Designing a minibinder for a bacterial dehydrogenase domain

The target is a bacterial protein containing an aspartate/homoserine dehydrogenase NAD-binding domain. Its site spans helices, strands and loops, with both nonpolar and charged side chains. All structures and binding effects here come from computation, and none is an experimental finding.

Target sequence: MKLKLALIGFGVVGQGLVEILLEDQQKLKQQYGFECQVVAVSDKLKGSAYHPDGLDMAKLLEMVKNNQSLSDYEGAETTGWDSLTTIKKSNANTIVEVSWTDVQTGEPAITHVKTALTAGKHVTMTNKGPVALAAKELGELATQNNVMLKFEGTVMAGTAAINLCLNNLAGAGITEI

Starting binder, with 66 residues in three helices: MSFTNEQIDAYVDKKAKELIESGEEYDLLHIIFILLDLIQNAPDGKLSKEESHYIIDRTAERLKSN

Backbone model:
Amino acid sequence: MKLKLALIGFGVVGQGLVEILLEDQQKLKQQYGFECQVVAVSDKLKGSAYHPDGLDMAKLLEMVKNNQSLSDYEGAETTGWDSLTTIKKSNANTIVEVSWTDVQTGEPAITHVKTALTAGKHVTMTNKGPVALAAKELGELATQNNVMLKFEGTVMAGTAAINLCLNNLAGAGITEI
Amino acid sequence: MSFTNEQIDAYVDKKAKELIESGEEYDLLHIIFILLDLIQNAPDGKLSKEESHYIIDRTAERLKSN
């Protein structure tokens, strides 16, 4: 199985994912037959880059560490795309939505997700409370386009559940819910 | 380390059960989803190498056993 990822957002969570994929990409492929490439990253503040054969994950992390704009990525096919262009025009089959989200509206995440699902791309995302209010609409759109959408479908269900499992008894361990 | 292995096991087992019961496809996308959720809830947004290895192995084990 092969995923071509476009990361929409490259803050702490997006960088954290890329760090893990960089460390464990060979393990995932060799042990489990799971293969992925990061073909695009788009961040409003940090810039954007795209290459259909994949970006160098170590280079992405190094550029951000050095406060270098991702739009200066040498060897990209294209740089400087905004999030919607990245979603629509990249060869990604999977969108990782980890951008900043307005806590009252769920935007721009809702628009990013709708655009991705309509373009026939899978979506996975961080828990974004306001997006849960659109969960049925987004789930129906994913079904209509025959793609997967992975997110916590309620405002607090996923995050609350992990907190109860991890922090229910101070220093005591995990309690089943 | 942000989480104990027992905490990771409980969370991964819960998520694997939910995915199996929903009948959704399970693959690398499910691993990425679990990683994103745990990163978001980790102190400083960081998982150690030991934690990420354990999460990947436990998630993949649960997905393959079905």
């Amino acid at each position: 199985m092969k995923l071509k990822l476009a990361l929409i957002g490259f803050g702490v969570v997006g960088q954290g994912l890329v760090e893990i994929l960089l460390e464990d990409q060979q393990k995932l492929k060799q042990q489990y037959g799971f293969e992925c490439q990061v073909v695009a990253v788009s961040d409003k503040l940090k810039g954007s880059a795209y290459h259909p054969d994949g970006l160098d994950m170590a280079k992405l992390l190094e550029m951000v560490k050095n406060n270098q704009s991702l739009s200066d990525y040498e060897g990209a096919e294209t740089t400087g795309w905004d999030s919607l262009t990245t979603i629509k025009k990249s060869n990604a089959n999977t969108i990782v939505e980890v951008s900043w989200t307005d806590v009252q509206t769920g935007e721009p995440a809702i628009t990013h997700v709708k655009t991705a699902l309509t373009a026939g791309k899978h979506v996975t995302m961080t828990n974004k409370g306001p997006v849960a209010l659109a969960a049925k609409e987004l789930g129906e759109l994913a079904t209509q386009n025959n793609v997967m959408l992975k997110f916590e479908g309620t405002v607090m269900a996923g995050t609350a559940a992990i907190n109860l499992c991890l922090n229910n008894l101070a220093g005591a361990g995990i309690t089943e819910i | 380390m942000s989480f104990t292995n027992e905490q990771i096991d409980a969370y991964v087992d819960k998520k694997a059960k939910e995915l199996i019961e929903s009948g959704e496809e399970y693959d690398l996308l499910h691993i990425i989803f679990i990683l994103l959720d745990l990163i978001q809830n980790a102190p400083d947004g960081k998982l150690s190498k030991e934690e990420s290895h354990y999460i990947i192995d436990r998630t993949a084990e649960r997905l393959k056993s079905n």

Every substitution is in the binder, and each mutant is built from and compared with the running best, initially this starting design.

Binder Lys46 and Asp57 form salt bridges with target Glu19 and Lys27, while Asp57 and Ala60 both meet target Tyr32. What does p.Lys46Val + p.Asp57Glu + p.Ala60Met do? It is predicted to be harmless, and the running best stays. Val46 loses its bridge, Glu57 keeps its own but drops a hydrogen bond to Tyr32, and Met60 also reaches target Phe34. These changes may be minor or may cancel out.

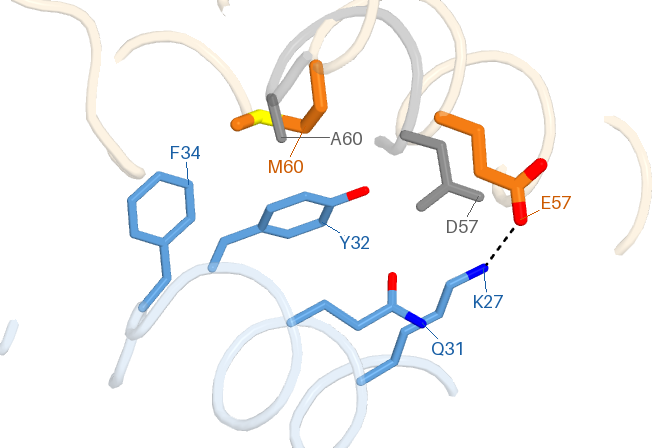
Binder p.Asp57Glu and p.Ala60Met near target Lys27, Tyr32 and Phe34, with old side chains gray, new ones orange and target residues blue. Here and below, any dashes link polar atoms that lie close in one sampled model; some don't hold up in repeat predictions, and the text doesn't count them.

In the second helix, binder Leu28 nestles among target Leu3, Leu28, Phe34 and Cys36, and Leu38 rests on target Ile162. How does p.Leu28Phe + p.Leu38Phe fare? It is a better predicted binder and becomes the running best. Phe28 adds target Glu35, while Phe38 has no lasting partner. Fuller packing may help, but neither substitution is tested alone.

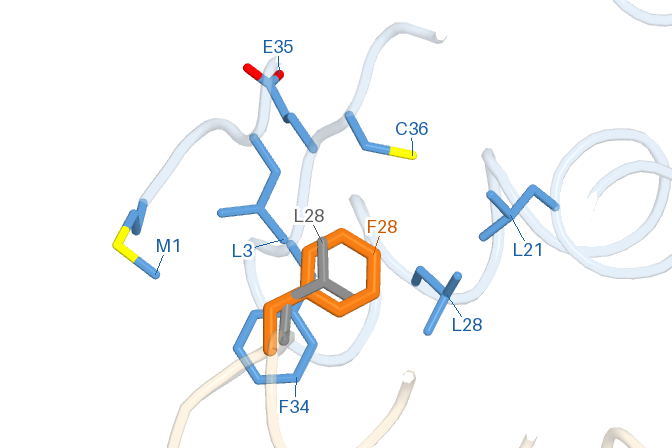
Binder p.Leu28Phe among target Leu3, Leu28, Phe34, Glu35 and Cys36.

Binder Ile39 lies against target Val13, Gly16, Leu17 and Ile20, whereas Phe38 and loop residue Pro43 are unengaged. What follows from p.Phe38Ile + p.Ile39Thr + p.Pro43Val? The mutant comes out far behind in the prediction. The binder shifts, and Thr39 loses Ile20, though Ile38 grazes it and Val43 reaches target Val12 and Val13. Polar threonine probably suits this greasy surface poorly, and losing proline may loosen the loop.

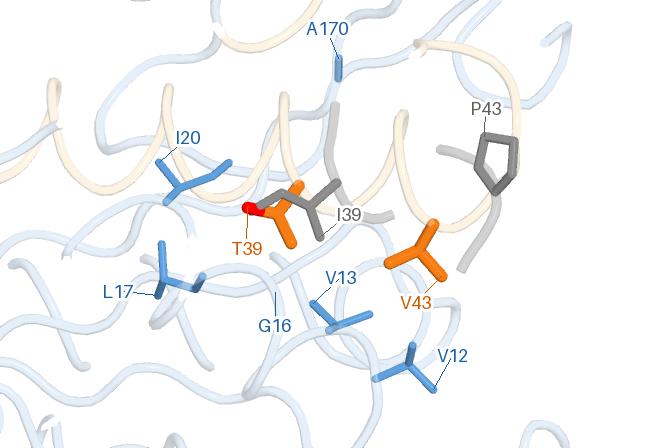
Binder p.Ile39Thr and p.Pro43Val beside target Val12, Val13, Leu17 and Ile20.

Binder Glu18 sits near the like-charged target Glu152, Asp27 touches target Met148, and Lys46 pairs with target Glu19. Does p.Glu18Asp + p.Asp27Tyr + p.Lys46Tyr change anything? The prediction is about level, so nothing is kept. Tyr27 meets target Phe34, while Asp18 and Tyr46 find no regular partner. The Lys46 bridge again appears dispensable.

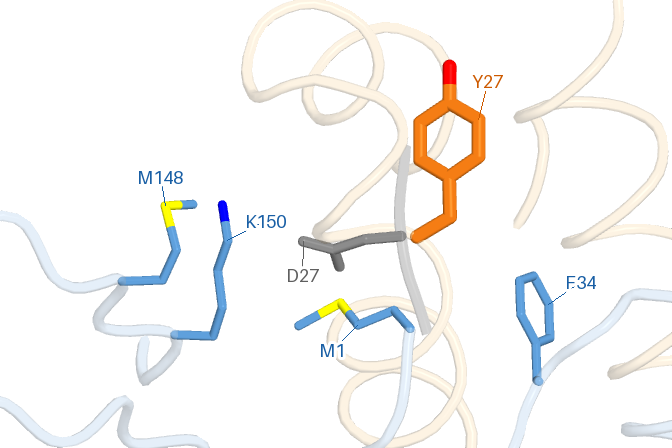
Binder p.Asp27Tyr near target Phe34 and Met148.

Binder Asp37 also lies close to target Glu152, and Leu47, next to Lys46, covers target Ile20. What about p.Asp37Glu + p.Lys46Gln + p.Leu47Glu? This is predicted to be very harmful. The binder moves, Glu37 still faces a like charge, and Gln46 and Glu47 lose contact. Since Lys46 was replaceable before, the uncovered Ile20 and the longer acid are likelier causes.

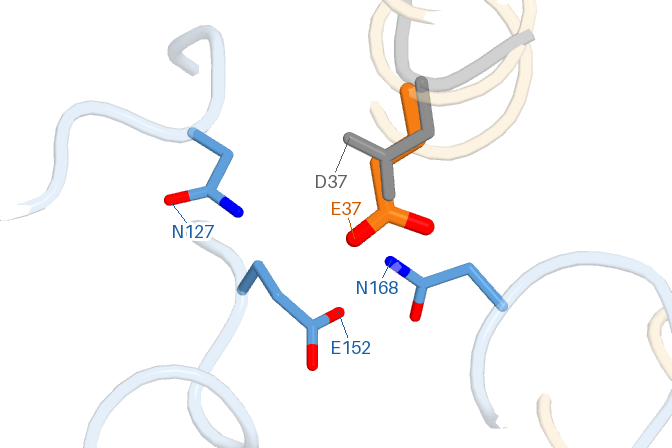
Binder p.Asp37Glu near target Asn127 and Glu152.

Binder Ile31 touches target Phe34, Leu36 sits among target Leu17, Val96, Val98, Thr124 and Met125, and Asp57 bonds to target Lys27 and Tyr32. Where does p.Ile31Met + p.Leu36Val + p.Asp57Glu land? It comes out about even in the prediction and is not kept. Met31 holds Phe34 and Glu57 holds Lys27, but Val36 retains only Leu17. The binder settles differently, with its Leu29 reaching target Thr94 and His122, which perhaps compensates.

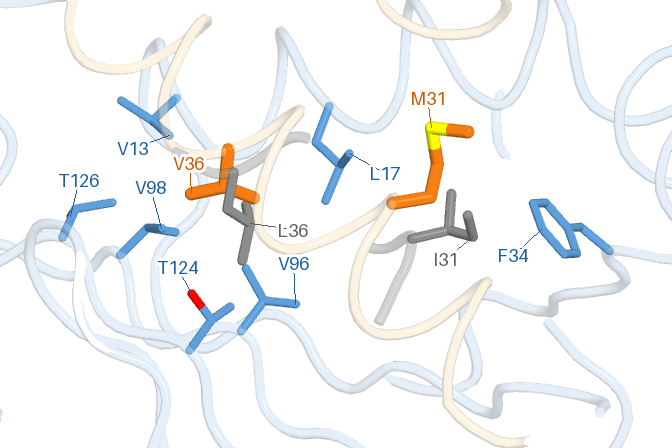
Binder p.Leu36Val and p.Ile31Met near target Leu17, Phe34, Val96 and Val98.

Binder Phe28 occupies the patch around target Leu3 and Phe34, and Asp37 still faces target Glu152. How does p.Phe28Leu + p.Asp37Gln compare? It comes out ahead in the prediction and becomes the running best. Leu28 resumes its original contacts, Gln37 hydrogen-bonds to the backbone of target Met125, and binder Tyr11 now bonds to Glu152. Trading charge repulsion for a hydrogen bond is a plausible explanation, though the accompanying reversion could contribute.

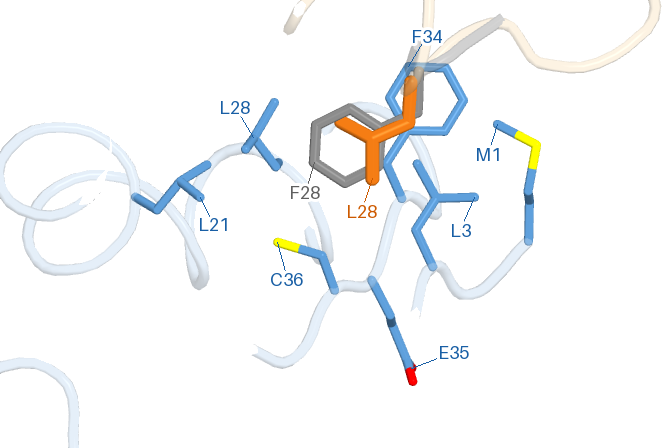
Binder p.Phe28Leu among target Leu3, Leu28, Phe34 and Cys36.

Binder Glu25 brushes target Met1, while Gln40 lies along target Thr126 and Asn127, bonding to the latter's backbone. What is the effect of p.Glu25Ile + p.Gln40Arg? The mutant is a poorer predicted binder. Ile25 gains packing against target Met1 and Leu3, but Arg40 loses the backbone bond and brings positive charge near target Lys128, which probably outweighs that gain.

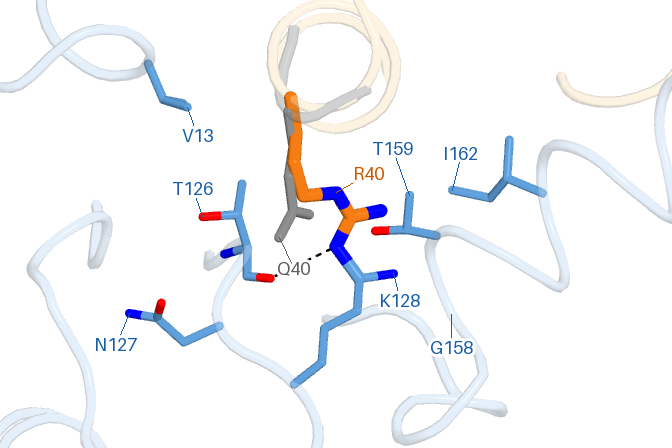
Binder p.Gln40Arg near target Thr126, Asn127 and Lys128.

Binder Asp44 skims target Val12, Leu47 covers target Ile20, and Asp57 links target Lys27 and Tyr32. How does p.Asp44Asn + p.Leu47Ser + p.Asp57Leu turn out? It is a much poorer predicted binder. Asn44 and Ser47 lose touch with the target, and Leu57 leans on target Asp24, Lys27 and Leu28 without polar bonds. Both the lost salt bridge and another polar replacement of Leu47 could be responsible.

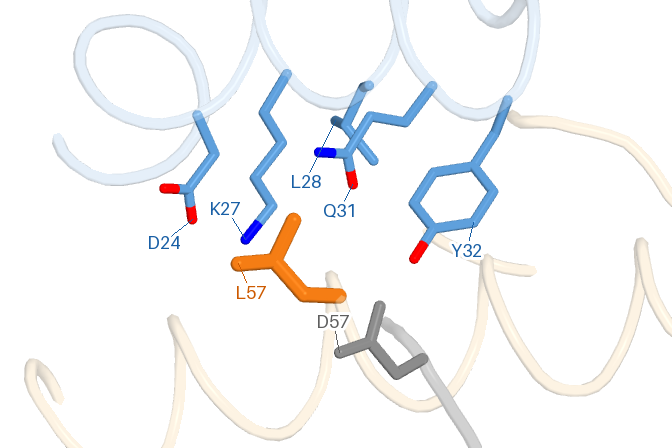
Binder p.Asp57Leu beside target Asp24, Lys27, Leu28 and Tyr32.

Binder His30 only grazes target Lys150, Phe38 is unengaged, and Ile39 spans target Val13, Gly16, Leu17 and Ile20. What comes of p.His30Asn + p.Phe38Leu + p.Ile39Leu? The combination is predicted to be helpful and becomes the running best. Asn30 hydrogen-bonds to Lys150, Leu38 brushes target Leu166, and Leu39 keeps its partners except Val13. The binder's first helix also gains contacts with target Ile162 and Leu166. The new bond and leucine's liking for helices may both help, but the credit cannot be divided.

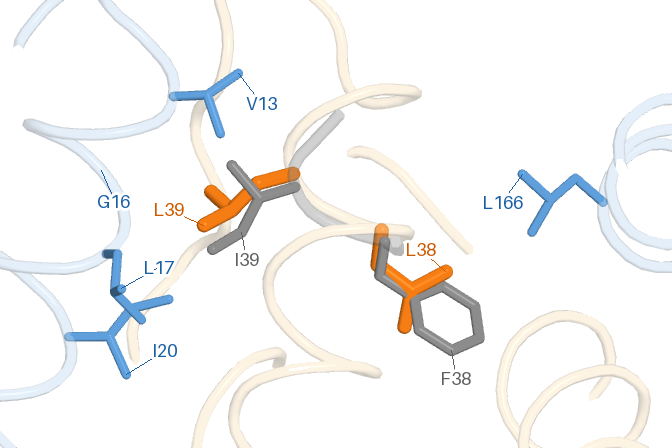
Binder p.Ile39Leu and p.Phe38Leu near target Gly16, Leu17, Ile20 and Leu166.

Binder Gln37 bonds to the target Met125 backbone, and Ala60 touches target Tyr32. What happens with p.Gln37Trp + p.Ala60Met? It comes out behind in the prediction. Trp37 gives up the bond to press against target Glu152 and Ile162, while Met60 adds target Phe34. Met60 appeared earlier in a neutral mutant, so suspicion falls on the tryptophan.

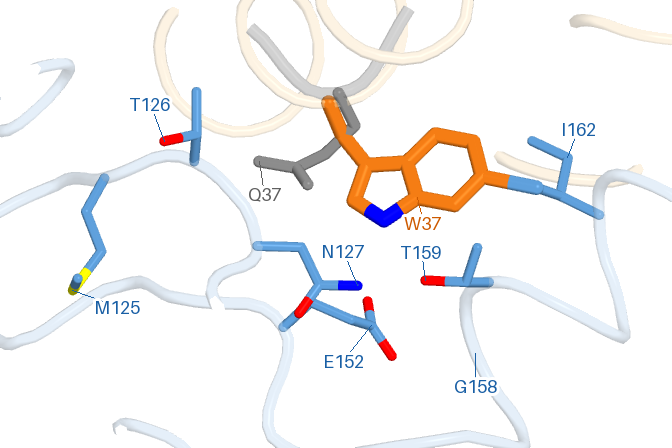
Binder p.Gln37Trp near target Met125, Glu152 and Ile162.

Binder Glu6 has no regular partner, Gln37 holds its backbone bond, and Ile56 meets target Asp24, Leu28 and Tyr32. How does p.Glu6Leu + p.Gln37Glu + p.Ile56Leu do? It is predicted to be strongly harmful. Leu6 stays unengaged, Leu56 trades Tyr32 for target Lys27, and Glu37 merely skims target Asn127 and Glu152. Glutamate cannot donate glutamine's hydrogen bond and returns negative charge beside Glu152, which likely contributes.

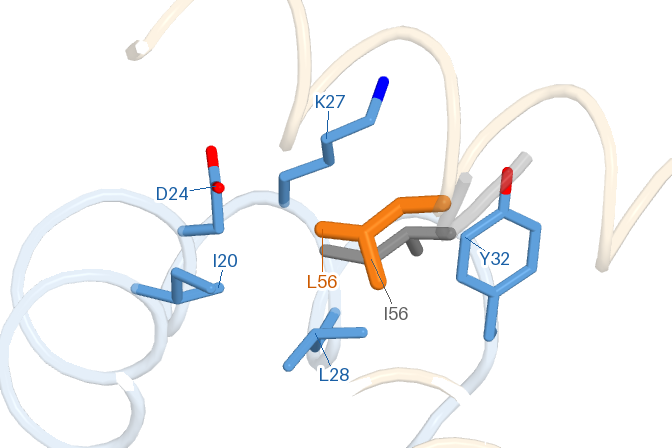
Binder p.Ile56Leu near target Asp24, Lys27, Leu28 and Tyr32.

Binder Gln37 and Gln40 bond to the backbones of target Met125 and Asn127. What does p.Gln37Ile + p.Gln40Asn bring? The result is a poorer predicted binder. Ile37 contacts target Thr126, Asn127 and Ile162, and Asn40 contacts target Val13 and Thr126, but both bonds vanish. Isoleucine has no side-chain donor, and asparagine may be too short.

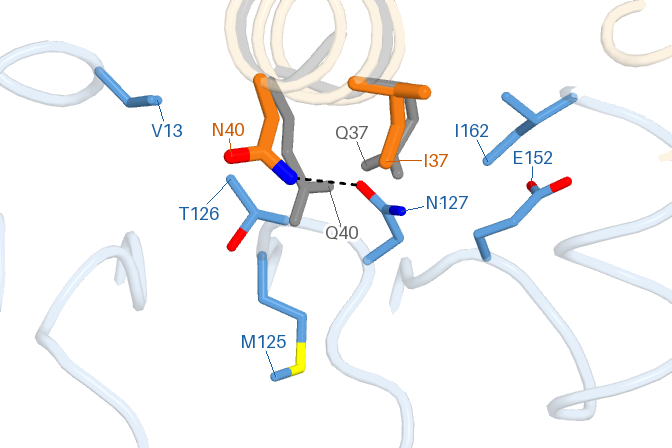
Binder p.Gln37Ile and p.Gln40Asn near target Val13, Met125, Thr126 and Asn127.

Binder Leu28 reaches target Leu3, Leu28, Phe34 and Cys36, and Leu39 lies over target Gly16, Leu17 and Ile20. Where does p.Leu28Ile + p.Leu39Thr end up? In the prediction it falls far behind. Ile28 loses Cys36, and Thr39 touches only target Val13. As with the earlier threonine, position 39 seems to need a larger nonpolar side chain, though Ile28 may share the blame.

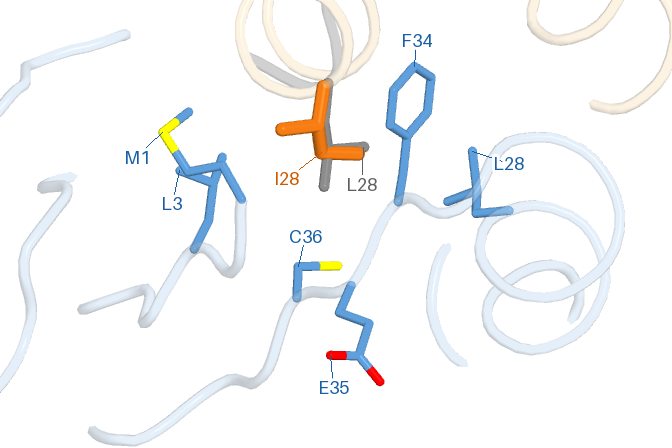
Binder p.Leu28Ile among target Leu3, Leu28, Phe34 and Cys36.

Binder Leu36 fills the space by target Leu17, Val96 and Val98, and Gln40 bonds to target Asn127. What does p.Leu36Val + p.Gln40Glu yield? It is predicted to be harmful. Val36 touches only target Thr126, while Glu40 preserves the glutamine's contacts. Lost packing or the added charge could be responsible, and since Val36 was tolerated in another combination, the cause remains open.

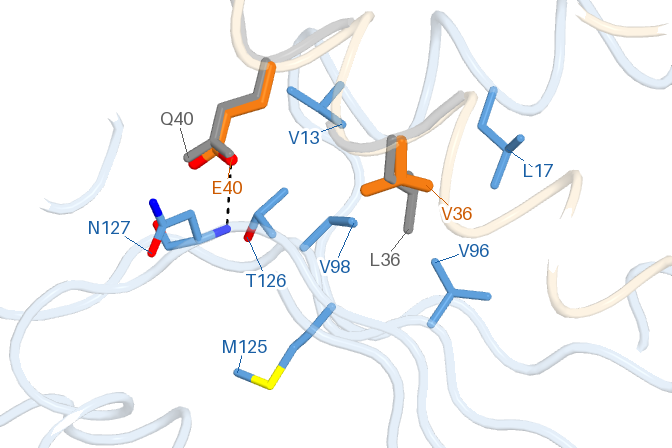
Binder p.Leu36Val and p.Gln40Glu near target Leu17, Val96, Thr126 and Asn127.

The overall best is p.His30Asn + p.Asp37Gln + p.Ile39Leu relative to the start, with positions 28 and 38 back to leucine. It is a far better predicted binder than the starting design, and its interface is modelled with confidence.

Final sequence: MSFTNEQIDAYVDKKAKELIESGEEYDLLNIIFILLQLLQNAPDGKLSKEESHYIIDRTAERLKSN

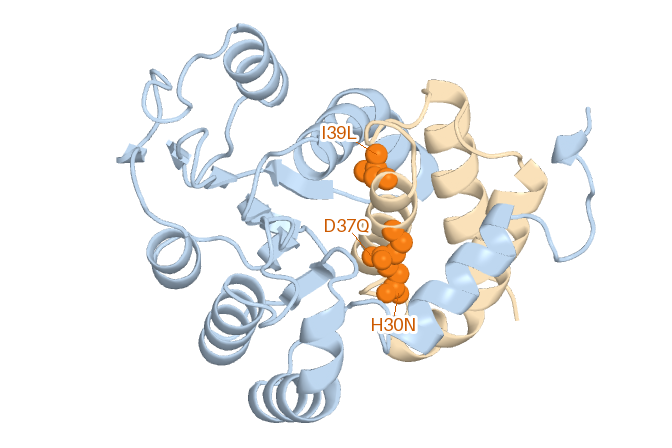
The final complex, with the target pale blue, the binder pale orange and the side chains that differ from the start as orange spheres.

The predictions favor a nonpolar face on the binder's second helix: leucine or phenylalanine at 28 against target Leu3 and Phe34, leucine at 39 over target Leu17 and Ile20, and, less certainly, leucine at 36. Binder Leu47 adds cover for Ile20. Beside this face, they favor neutral amides: Asn30 for target Lys150, and Gln37 and Gln40 for the backbones of target Met125 and Asn127. The binder's first helix rests on target Ile162 and Leu166, and its third offers Ile56 to target Tyr32 and an acid at 57 to target Lys27. Binder positions 46 and 60 look more forgiving.

Because substitutions came in groups, the warnings are inferences. The predictions disfavor threonine at 39, polar residues at 47, an acid or a bulky nonpolar group at 37, and each tested replacement of Gln40.